A tyrosine on an exposed strand marks this site on a DUF1214 domain-containing protein from Rhodococcus. A 79-residue minibinder was modelled against it, with a helix lying over that tyrosine and a strand pairing alongside. Every structure and outcome here came from prediction, not experiment.

Target: MKSTMSGLGQAYLGAYLDADGNWLDGGRAYTLHVPAGVPAKLFWSATVYDVDTRCLVDNEQGRGDRGSRDTDLVVGDDGSVDLYFGPTAPPSRESNWVQTIPDRHWFCYFRLYGPLEPYFDRSWKLGDITGL

Starting binder: GKNRYIYMYVYGEDAESYDDPEFSVQIPLSELDDDDDSEESYMKKMDKVLLRYLDVILKIVRKKKTKRPYIFVYLKVSN

Backbone model:
């Protein structure tokens, strides 16, 4: 797959199911580990959608996303980021949290703006969203 | 002038080659709402294409039980 000179490509990694093959439950707490060195030329983000409406999650936070351009994002010592999803704020990690809605299913797109070779050859990989 | 298209390719997590997408589409840029050539506008247009085909992607997820569809969207110019 190749980019053209006329534009900026985008890559999306979908996350729809948990490790057991079940739809992600808005009433449960989950985490996504984002390894250091995300191969995005410009920036990355994770955006949460409601399965039934296909719109951004309609939460109290008024936003469906967290990403590398958020100045309050907590970054680990190795450059990795843990993101959190669920109906209540995780202790000390509200800045890395997207609120989901009980009794609703959701999905997430992890976006790489300007994806680089490690995305395409899969030497950099995004793991599963896992239940807490 | 030249015609500009947004291409989208959808792959299952287990794809071994980028030559065989599960789904692909080519959308003329003129079908999208915006004549703005900014980088931000192109990012929004690519998101629109993704979301337009969300039901197709969901069908692929269900059929192949793929947790991780790999998707690439890009702009290409042709005459």
């Amino acid at each position: 797959m190749k980019s053209t000179m006329s534009g900026l490509g985008q890559a999306y990694l979908g996350a729809y199911l948990d490790a057991d093959g079940n739809w992600l439950d808005g009433g449960r707490a989950y985490t996504l580990h984002v390894p250091a060195g995300v191969p995005a030329k410009l920036f990355w983000s994770a955006t949460v959608y409601d399965v039934d409406t296909r719109c951004l999650v309609d939460n109290e936070q008024g936003r469906g996303d967290r990403g590398s351009r958020d100045t309050d994002l907590v970054v680990g010592d190795d450059g990795s980021v843990d993101l959190y999803f669920g109906p209540t704020a995780p202790p000390s990690r509200e800045s890395n949290w997207v609120q989901t809605i009980p009794d609703r299913h959701w999905f997430c797109y992890f976006r790489l703006y300007g994806p680089l070779e490690p995305y395409f050859d899969r030497s950099w990989k995004l793991g599963d969203i896992t239940g807490l | 002038g030249k015609n500009r298209y947004i291409y989208m390719y959808v792959y299952g997590e287990d794809a071994e080659s980028y030559d065989d997408p599960e789904f692909s589409v080519q959308i003329p840029l003129s079908e999208l709402d915006d004549d703005d050539d900014s980088e931000e506008s192109y990012m929004k247009k690519m998101d629109k294409v993704l979301l337009r085909y969300l039901d197709v992607i969901l069908k692929i997820v269900r059929k192949k039980k793929t947790k991780r569809p790999y998707i690439f969207v890009y702009l290409k110019v042709s005459n």

Each mutant was compared with its parent, the best design up to then. Mutations were always in the binder, and the residues they touched belonged to the target.

## Mutant 1: Y9V+D55N+Y74W

Strand residue Tyr9 packed on target Met1, helical Asp55 formed a salt bridge with Arg54, and strand residue Tyr74 grazed Met1 and Gly9. Under these mutations, the predicted interaction was essentially unaffected. Val9 nearly lost Met1, Trp74 reached Met5, and Asn55 hydrogen-bonded to Arg54, suggesting that the charge at 55 was dispensable.

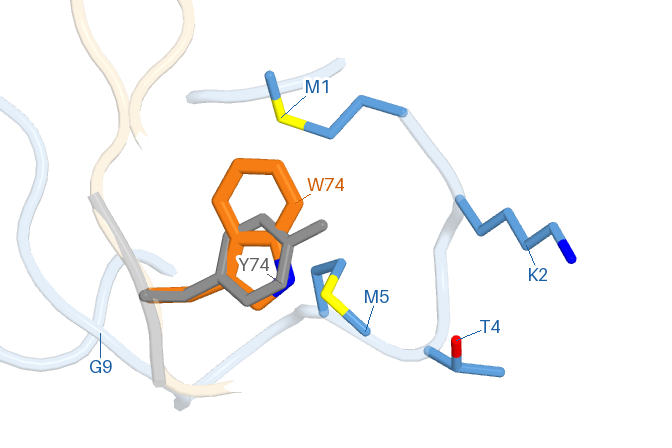
Y74W near target Met1, Met5 and Gly9, with the old side chain gray, the new one orange and target residues blue. The close-ups each come from a single predicted structure, whose polar contacts are dashed; the text counts only contacts that most of the models share.

## Mutant 2: L58V+P69F+Y70F

Helical Leu58 touched target Tyr16, Trp23 and Arg54. On the pairing strand, Pro69 touched Gly14 and Tyr16, and Tyr70 touched Leu13, Tyr119 and Arg122. Modelled binding was about as strong as the parent's. Val58 kept only Tyr16 and Phe70 lost Tyr119, but Phe69 retained the backbone hydrogen bond to Gly14, perhaps preserving what mattered more.

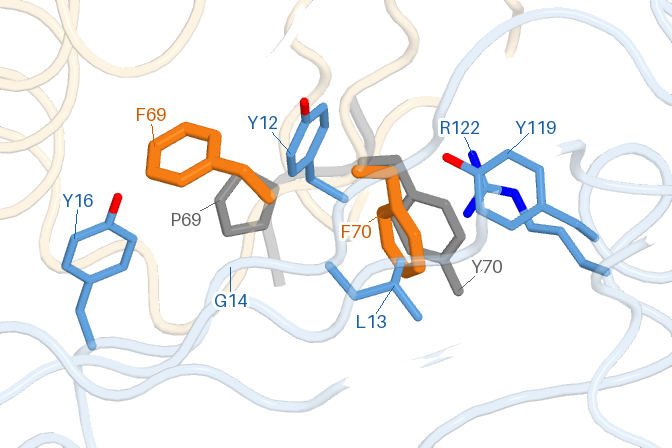
P69F+Y70F beside target Leu13, Gly14, Tyr16, Tyr119 and Arg122.

## Mutant 3: Y70G+F72Y

Two positions along from Tyr70, Phe72 nestled among target Met1, Gly9, Gln10, Pro115 and Phe120. With both replaced, predicted binding went down. The binder shifted: Gly70 made no lasting contact, Tyr72 took over Tyr70's partners, and Val73 paired with target Tyr12. The strand had apparently slipped out of its original register.

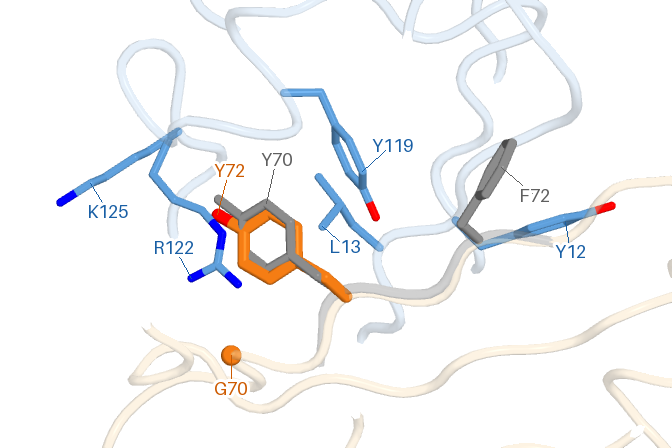
Y70G+F72Y near target Leu13, Tyr119 and Arg122, with the old binder laid onto the new pose.

## Mutant 4: L50W+D55E+I71L

Helical Leu50 and strand residue Ile71 both packed on target Tyr12 and Tyr109, while Asp55 paired with Arg54. This mutant was dropped, with weaker predicted binding. Glu55 kept the salt bridge and Trp50 additionally reached Tyr49 and Phe107, but the pose moved and Leu71 paired with Gly14 instead of Tyr12. Extra bulk may have displaced the strand.

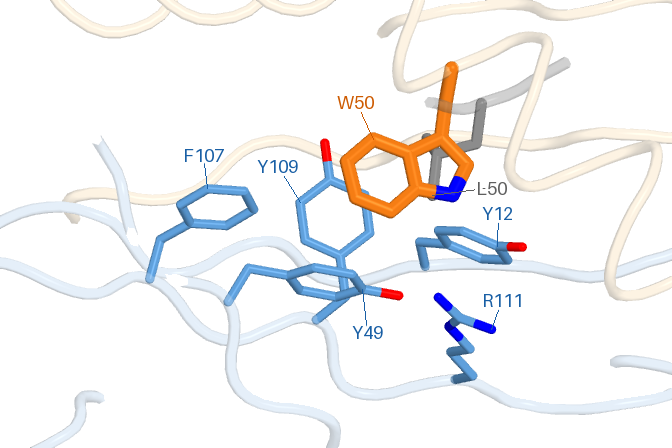
L50W among target Tyr12, Tyr49, Phe107 and Tyr109.

## Mutant 5: L51I+L58K+R62Y

Along the helix, Leu51 touched target Tyr49, Leu58 lay against Tyr16, Trp23 and Arg54, and Arg62 rested on Trp23. Interaction was predicted to be disfavoured. Ile51 and Tyr62 kept their partners, but the binder shifted and Lys58 left Trp23 and Arg54, touching Tyr16 and Val51. A positive charge plausibly suited this aromatic, arginine-flanked patch poorly.

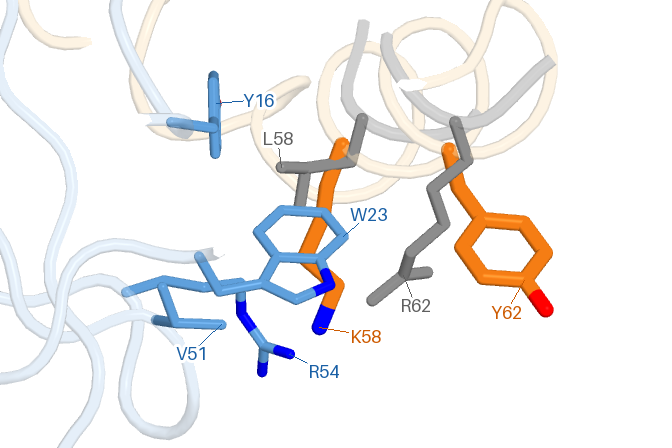
L58K+R62Y near target Tyr16, Trp23, Val51 and Arg54.

## Mutant 6: L58I+F72R+V73T

Leu58 covered the target's Trp23 patch, Phe72 filled the pocket by Pro115, and Val73 packed on Tyr12 while pairing with Gln10. The computed association was weaker than the parent's. Ile58 lost Arg54 and Thr73 kept its contacts, but Arg72 touched only Phe120. A flexible, charged chain was probably a poor substitute for the ring.

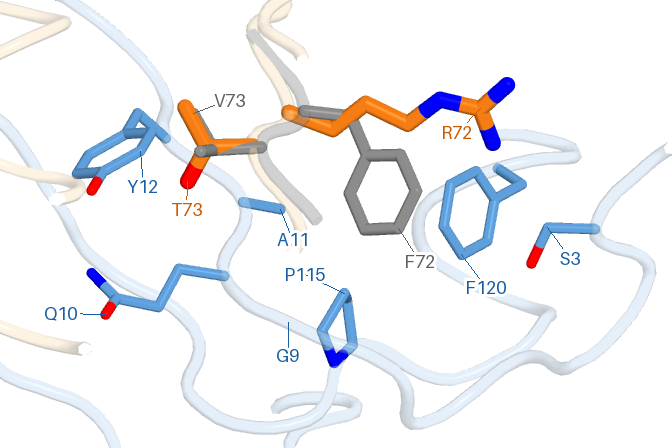
F72R+V73T beside target Gln10, Tyr12, Pro115 and Phe120.

## Mutant 7: Y18F+Y70F

Loop residue Tyr18 packed on target Met1 and Phe120 and hydrogen-bonded to the latter's backbone, while Tyr70 lay on Leu13, Tyr119 and Arg122. Removing both hydroxyls lowered predicted binding. Phe18 lost the hydrogen bond and Phe70 lost Leu13. Since mutant 2 had tolerated Y70F, Y18F was the likelier cause.

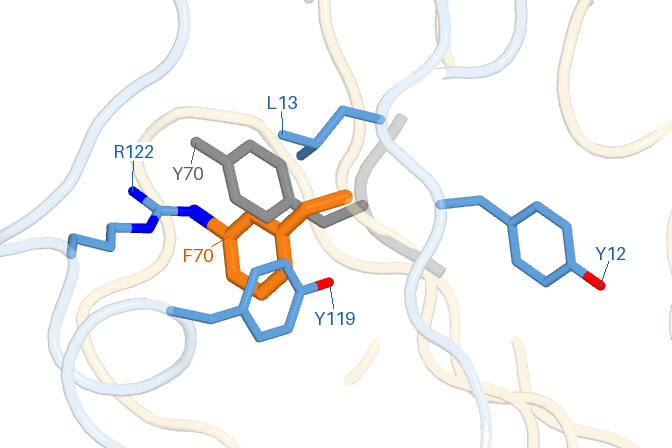
Y70F near target Leu13, Tyr119 and Arg122.

## Mutant 8: D47N+Y74Q

Helical Asp47 hydrogen-bonded to target Tyr12 and formed a salt bridge with Arg111, whereas Tyr74 made only glancing contacts. The mutant was discarded as a weaker predicted binder. Gln74 remained peripheral, and Asn47 only brushed Tyr12 and Arg111. Unlike position 55, this one seemed to need its charge.

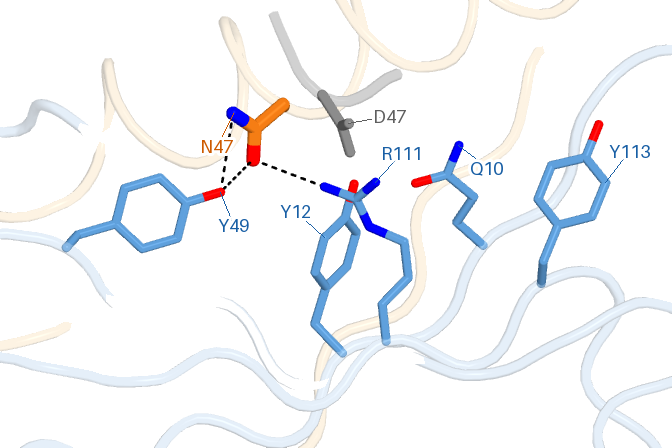
D47N beside target Tyr12 and Arg111.

## Mutant 9: L50I+I71F+L75N

Leu50 and Ile71 shared target Tyr12 and Tyr109, and strand residue Leu75 had no persistent partner. The modelled interaction was disfavoured. Ile50 and Phe71 kept that packing and Asn75 stayed clear, although the backbone hydrogen bond from 71 to Tyr119 disappeared. These small changes did not clearly explain the result.

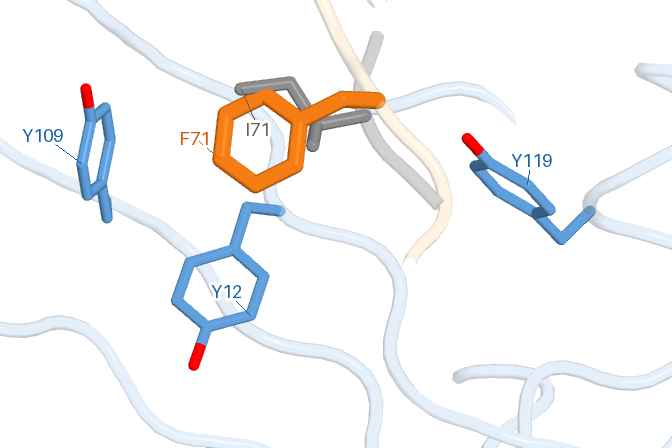
I71F among target Tyr12, Tyr109 and Tyr119.

## Mutant 10: L51V+R68G

Leu51 touched target Tyr49, and Arg68, at the start of the pairing strand, hydrogen-bonded to the backbone of Leu126 and Gly127. Predicted binding was weaker than in the parent. In a shifted pose, Val51 met Arg54 and Gly68 merely grazed Asp128. Losing the arginine may have freed that end of the strand.

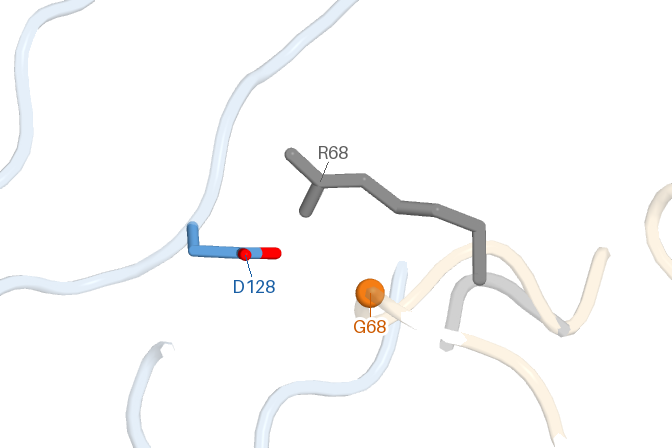
R68G near target Asp128, with the old binder laid onto the new pose.

## Mutant 11: E13V+I57V+I71K

The backbone of loop residue Glu13 bonded to target Arg122, helical Ile57 touched Tyr16, and Ile71 sat on Tyr12 and Tyr109. With these mutations, computed binding fell. Val13 and Val57 kept their contacts, but the pose changed and Lys71 abandoned both tyrosines, pairing with Gly14. Burying a charge there was probably too costly.

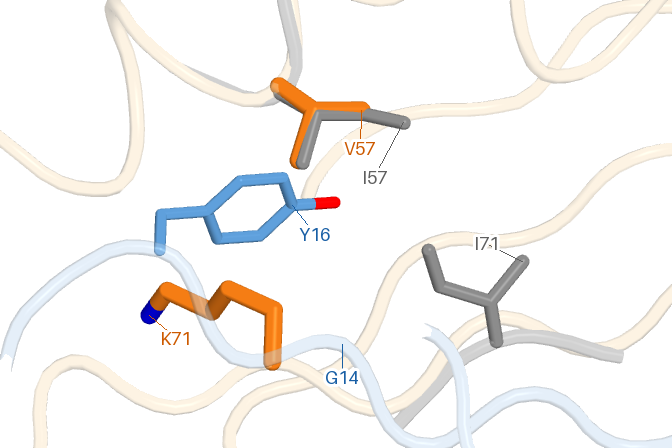
I57V+I71K near target Gly14 and Tyr16, with the old binder laid onto the new pose.

## Mutant 12: P69A+Y70G+Y74Q

Pro69 packed on target Gly14 and Tyr16, Tyr70 covered Leu13, Tyr119 and Arg122, and Tyr74 skimmed Met1 and Gly9. This mutant was a keeper: it was predicted to bind better and became the parent. Ala69 retained the backbone bond to Gly14, while Gly70 and Gln74 touched little. Binder Ala15 gained a backbone bond to Arg122, and binder Tyr18 reached Tyr119. Smaller residues may have let the strand settle, though Y70G had not sufficed in mutant 3.

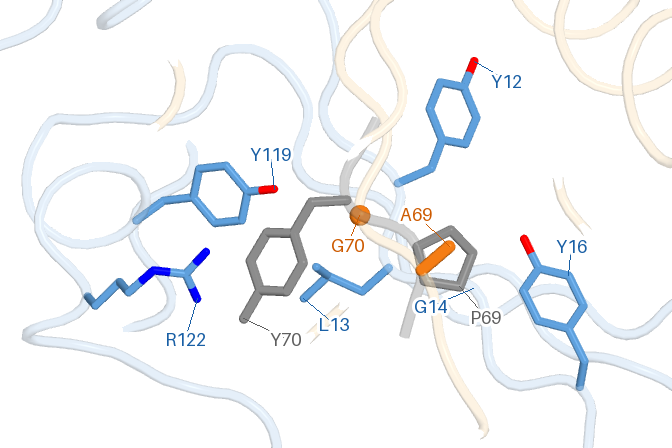
P69A+Y70G along target Leu13, Gly14, Tyr16, Tyr119 and Arg122.

## Mutant 13: L54M+L58E+F72Y

In this parent, helical Leu54 touched target Arg54 and Phe107, Leu58 touched Tyr16 and Trp23, and Phe72 filled its pocket, now including Met5 and Leu8. The predicted interaction was strongly disfavoured. Met54 added Tyr16, and Tyr72 hydrogen-bonded to the backbone of Met5 and Leu8. Glu58 remained against both aromatic rings, where shielding its charge from water may have outweighed those gains.

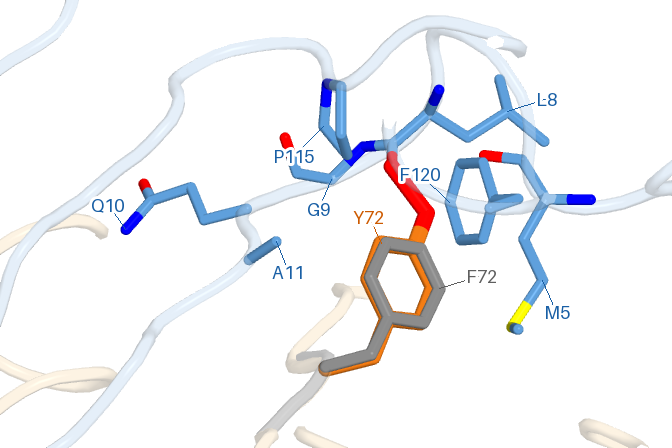
F72Y among target Met5, Leu8, Gln10, Pro115 and Phe120.

## Mutant 14: L58Y+K67R+F72Y

Leu58 and Phe72 sat as before, and loop residue Lys67 formed backbone bonds with target Tyr16 and Leu17 and a salt bridge with Asp128. Modelled binding was weaker than the parent's. Arg67 preserved those links and Tyr72 bonded to Leu8, but Tyr58 traded Tyr16 for Leu17. Its ring may have fitted the patch badly.

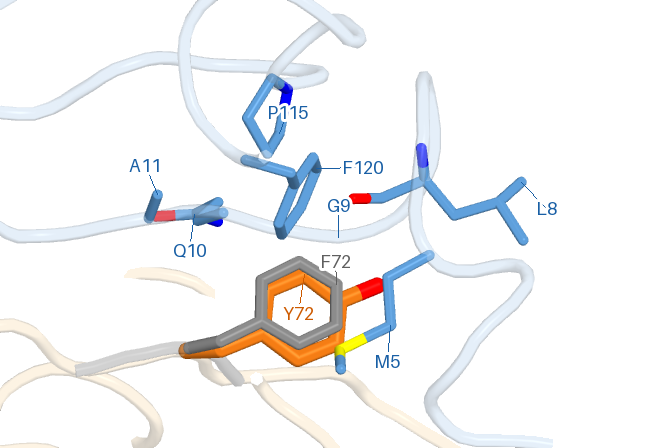
F72Y beside target Leu8, Gln10, Pro115 and Phe120.

## Mutant 15: M46F+T66L+F72Y

Helical Met46 packed on target Gln10, loop residue Thr66 brushed Leu17, and Phe72 occupied its pocket. Predicted binding went up, making this the parent. Phe46 covered Gly9 and Gln10, Leu66 stayed marginal, and Tyr72 held the pocket without a hydrogen bond. Binder Asp47 gained bonds to Gln10 and Tyr12. Phe46 may have seated the helix better, and F72Y alone seemed an unlikely explanation for the earlier losses.

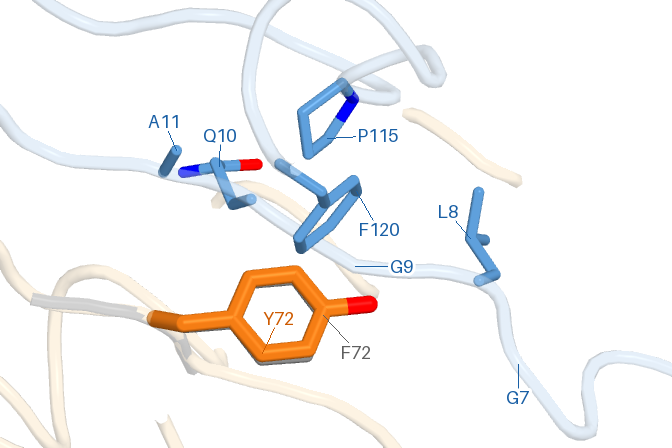
F72Y against target Gly9, Gln10, Ala11, Pro115 and Phe120.

## Mutant 16: L66T+A69P+V73I

Leu66 grazed target Tyr16 and Leu17, Ala69 paired with Gly14 and touched Tyr16, and Val73 paired with Gln10 and touched Tyr12. The mutant was dropped, with far weaker predicted binding. Thr66 stayed marginal, Pro69 and Ile73 kept those contacts, and binder Asp47 lost its bond to Gln10. The contacts hardly explained so large a fall, though proline's rigidity or isoleucine's bulk might have strained the strand.

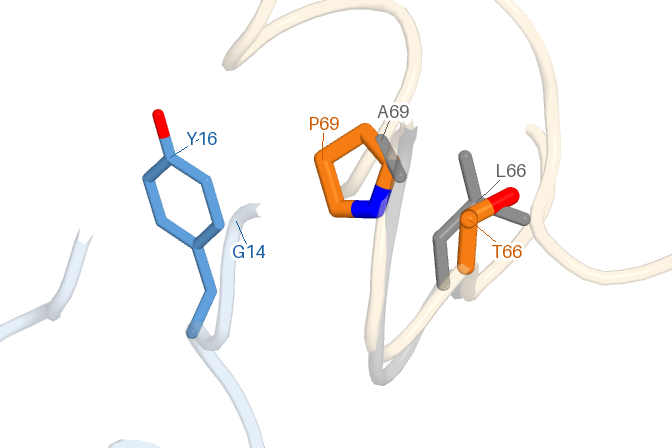
L66T+A69P near target Gly14 and Tyr16.

## Mutant 17: A15Y+D55S+L66Y

The backbone of loop residue Ala15 bonded to target Arg122, Asp55 paired with Arg54, and Leu66 sat at the rim. The computed interaction was largely unaffected, so the parent stayed. Tyr15 packed on and hydrogen-bonded to Arg122, Ser55 touched Arg54, and Tyr66 remained peripheral. Again the salt bridge at 55 looked optional.

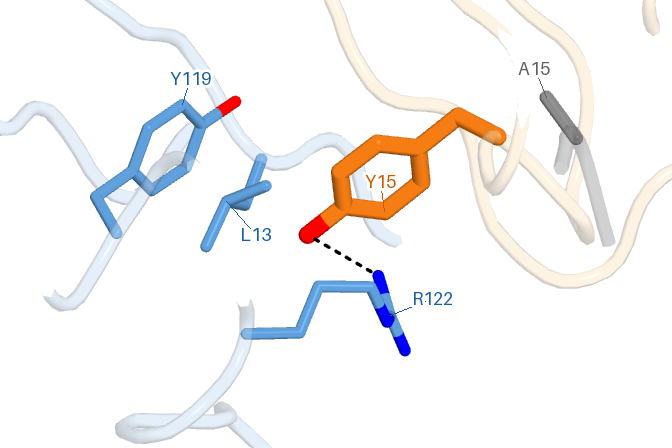
A15Y near target Leu13, Tyr119 and Arg122.

## Mutant 18: L54Q+K76Y

Leu54 packed on target Arg54, Phe107 and Tyr109, while strand residue Lys76 made no sustained contact. Predicted binding was stronger than in the parent, and both mutations were kept. Gln54 retained the packing and added a hydrogen bond to Tyr109, and binder Glu39 gained a salt bridge with Lys41. The amide plausibly suited this partly polar surface, although Tyr76, still off the interface, could have helped indirectly.

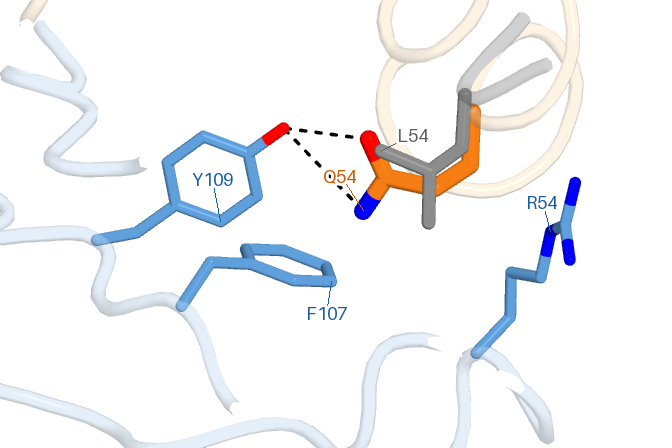
L54Q among target Arg54, Phe107 and Tyr109.

## What the target wanted

The best design was mutant 18, carrying M46F+L54Q+T66L+P69A+Y70G+F72Y+Y74Q+K76Y. It had a confidently modelled interface and was predicted to bind far better than the starting binder.

Final binder: GKNRYIYMYVYGEDAESYDDPEFSVQIPLSELDDDDDSEESYMKKFDKVLLRYQDVILKIVRKKKLKRAGIYVQLYVSN

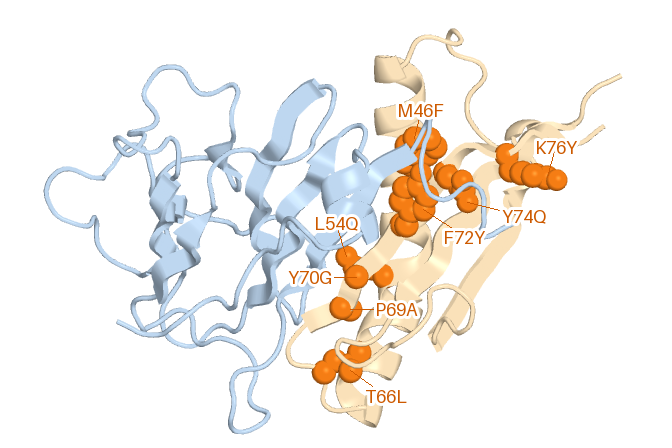
The final complex, with the target pale blue, the binder pale orange and side chains differing from the start as orange spheres.

The predictions favoured a strand held in register, with binder positions 69, 71, 73 and 75 paired to target Gly14, Tyr12, Gln10 and Leu8. The preferred side chains were small at 69 and 70, isoleucine at 71 and valine at 73 over Tyr12, and an aromatic ring at 72 beside Pro115 and Phe120.

On the helix, they favoured Phe46 over target Gly9 and Gln10, an acid at 47 for Arg111, Leu50 on Tyr12, Gln54 for Tyr109, and leucine at 58 against Tyr16 and Trp23. Binder Tyr18 and Arg68 seemed worth keeping, while 55 and 66 appeared permissive.

Because mutations came in groups, individual credit remained uncertain. Still, the predictions argued against charges at 58, 71 or 72, large rings at 50 or 58, neutralising Asp47, and extra contacts bought by shifting the strand.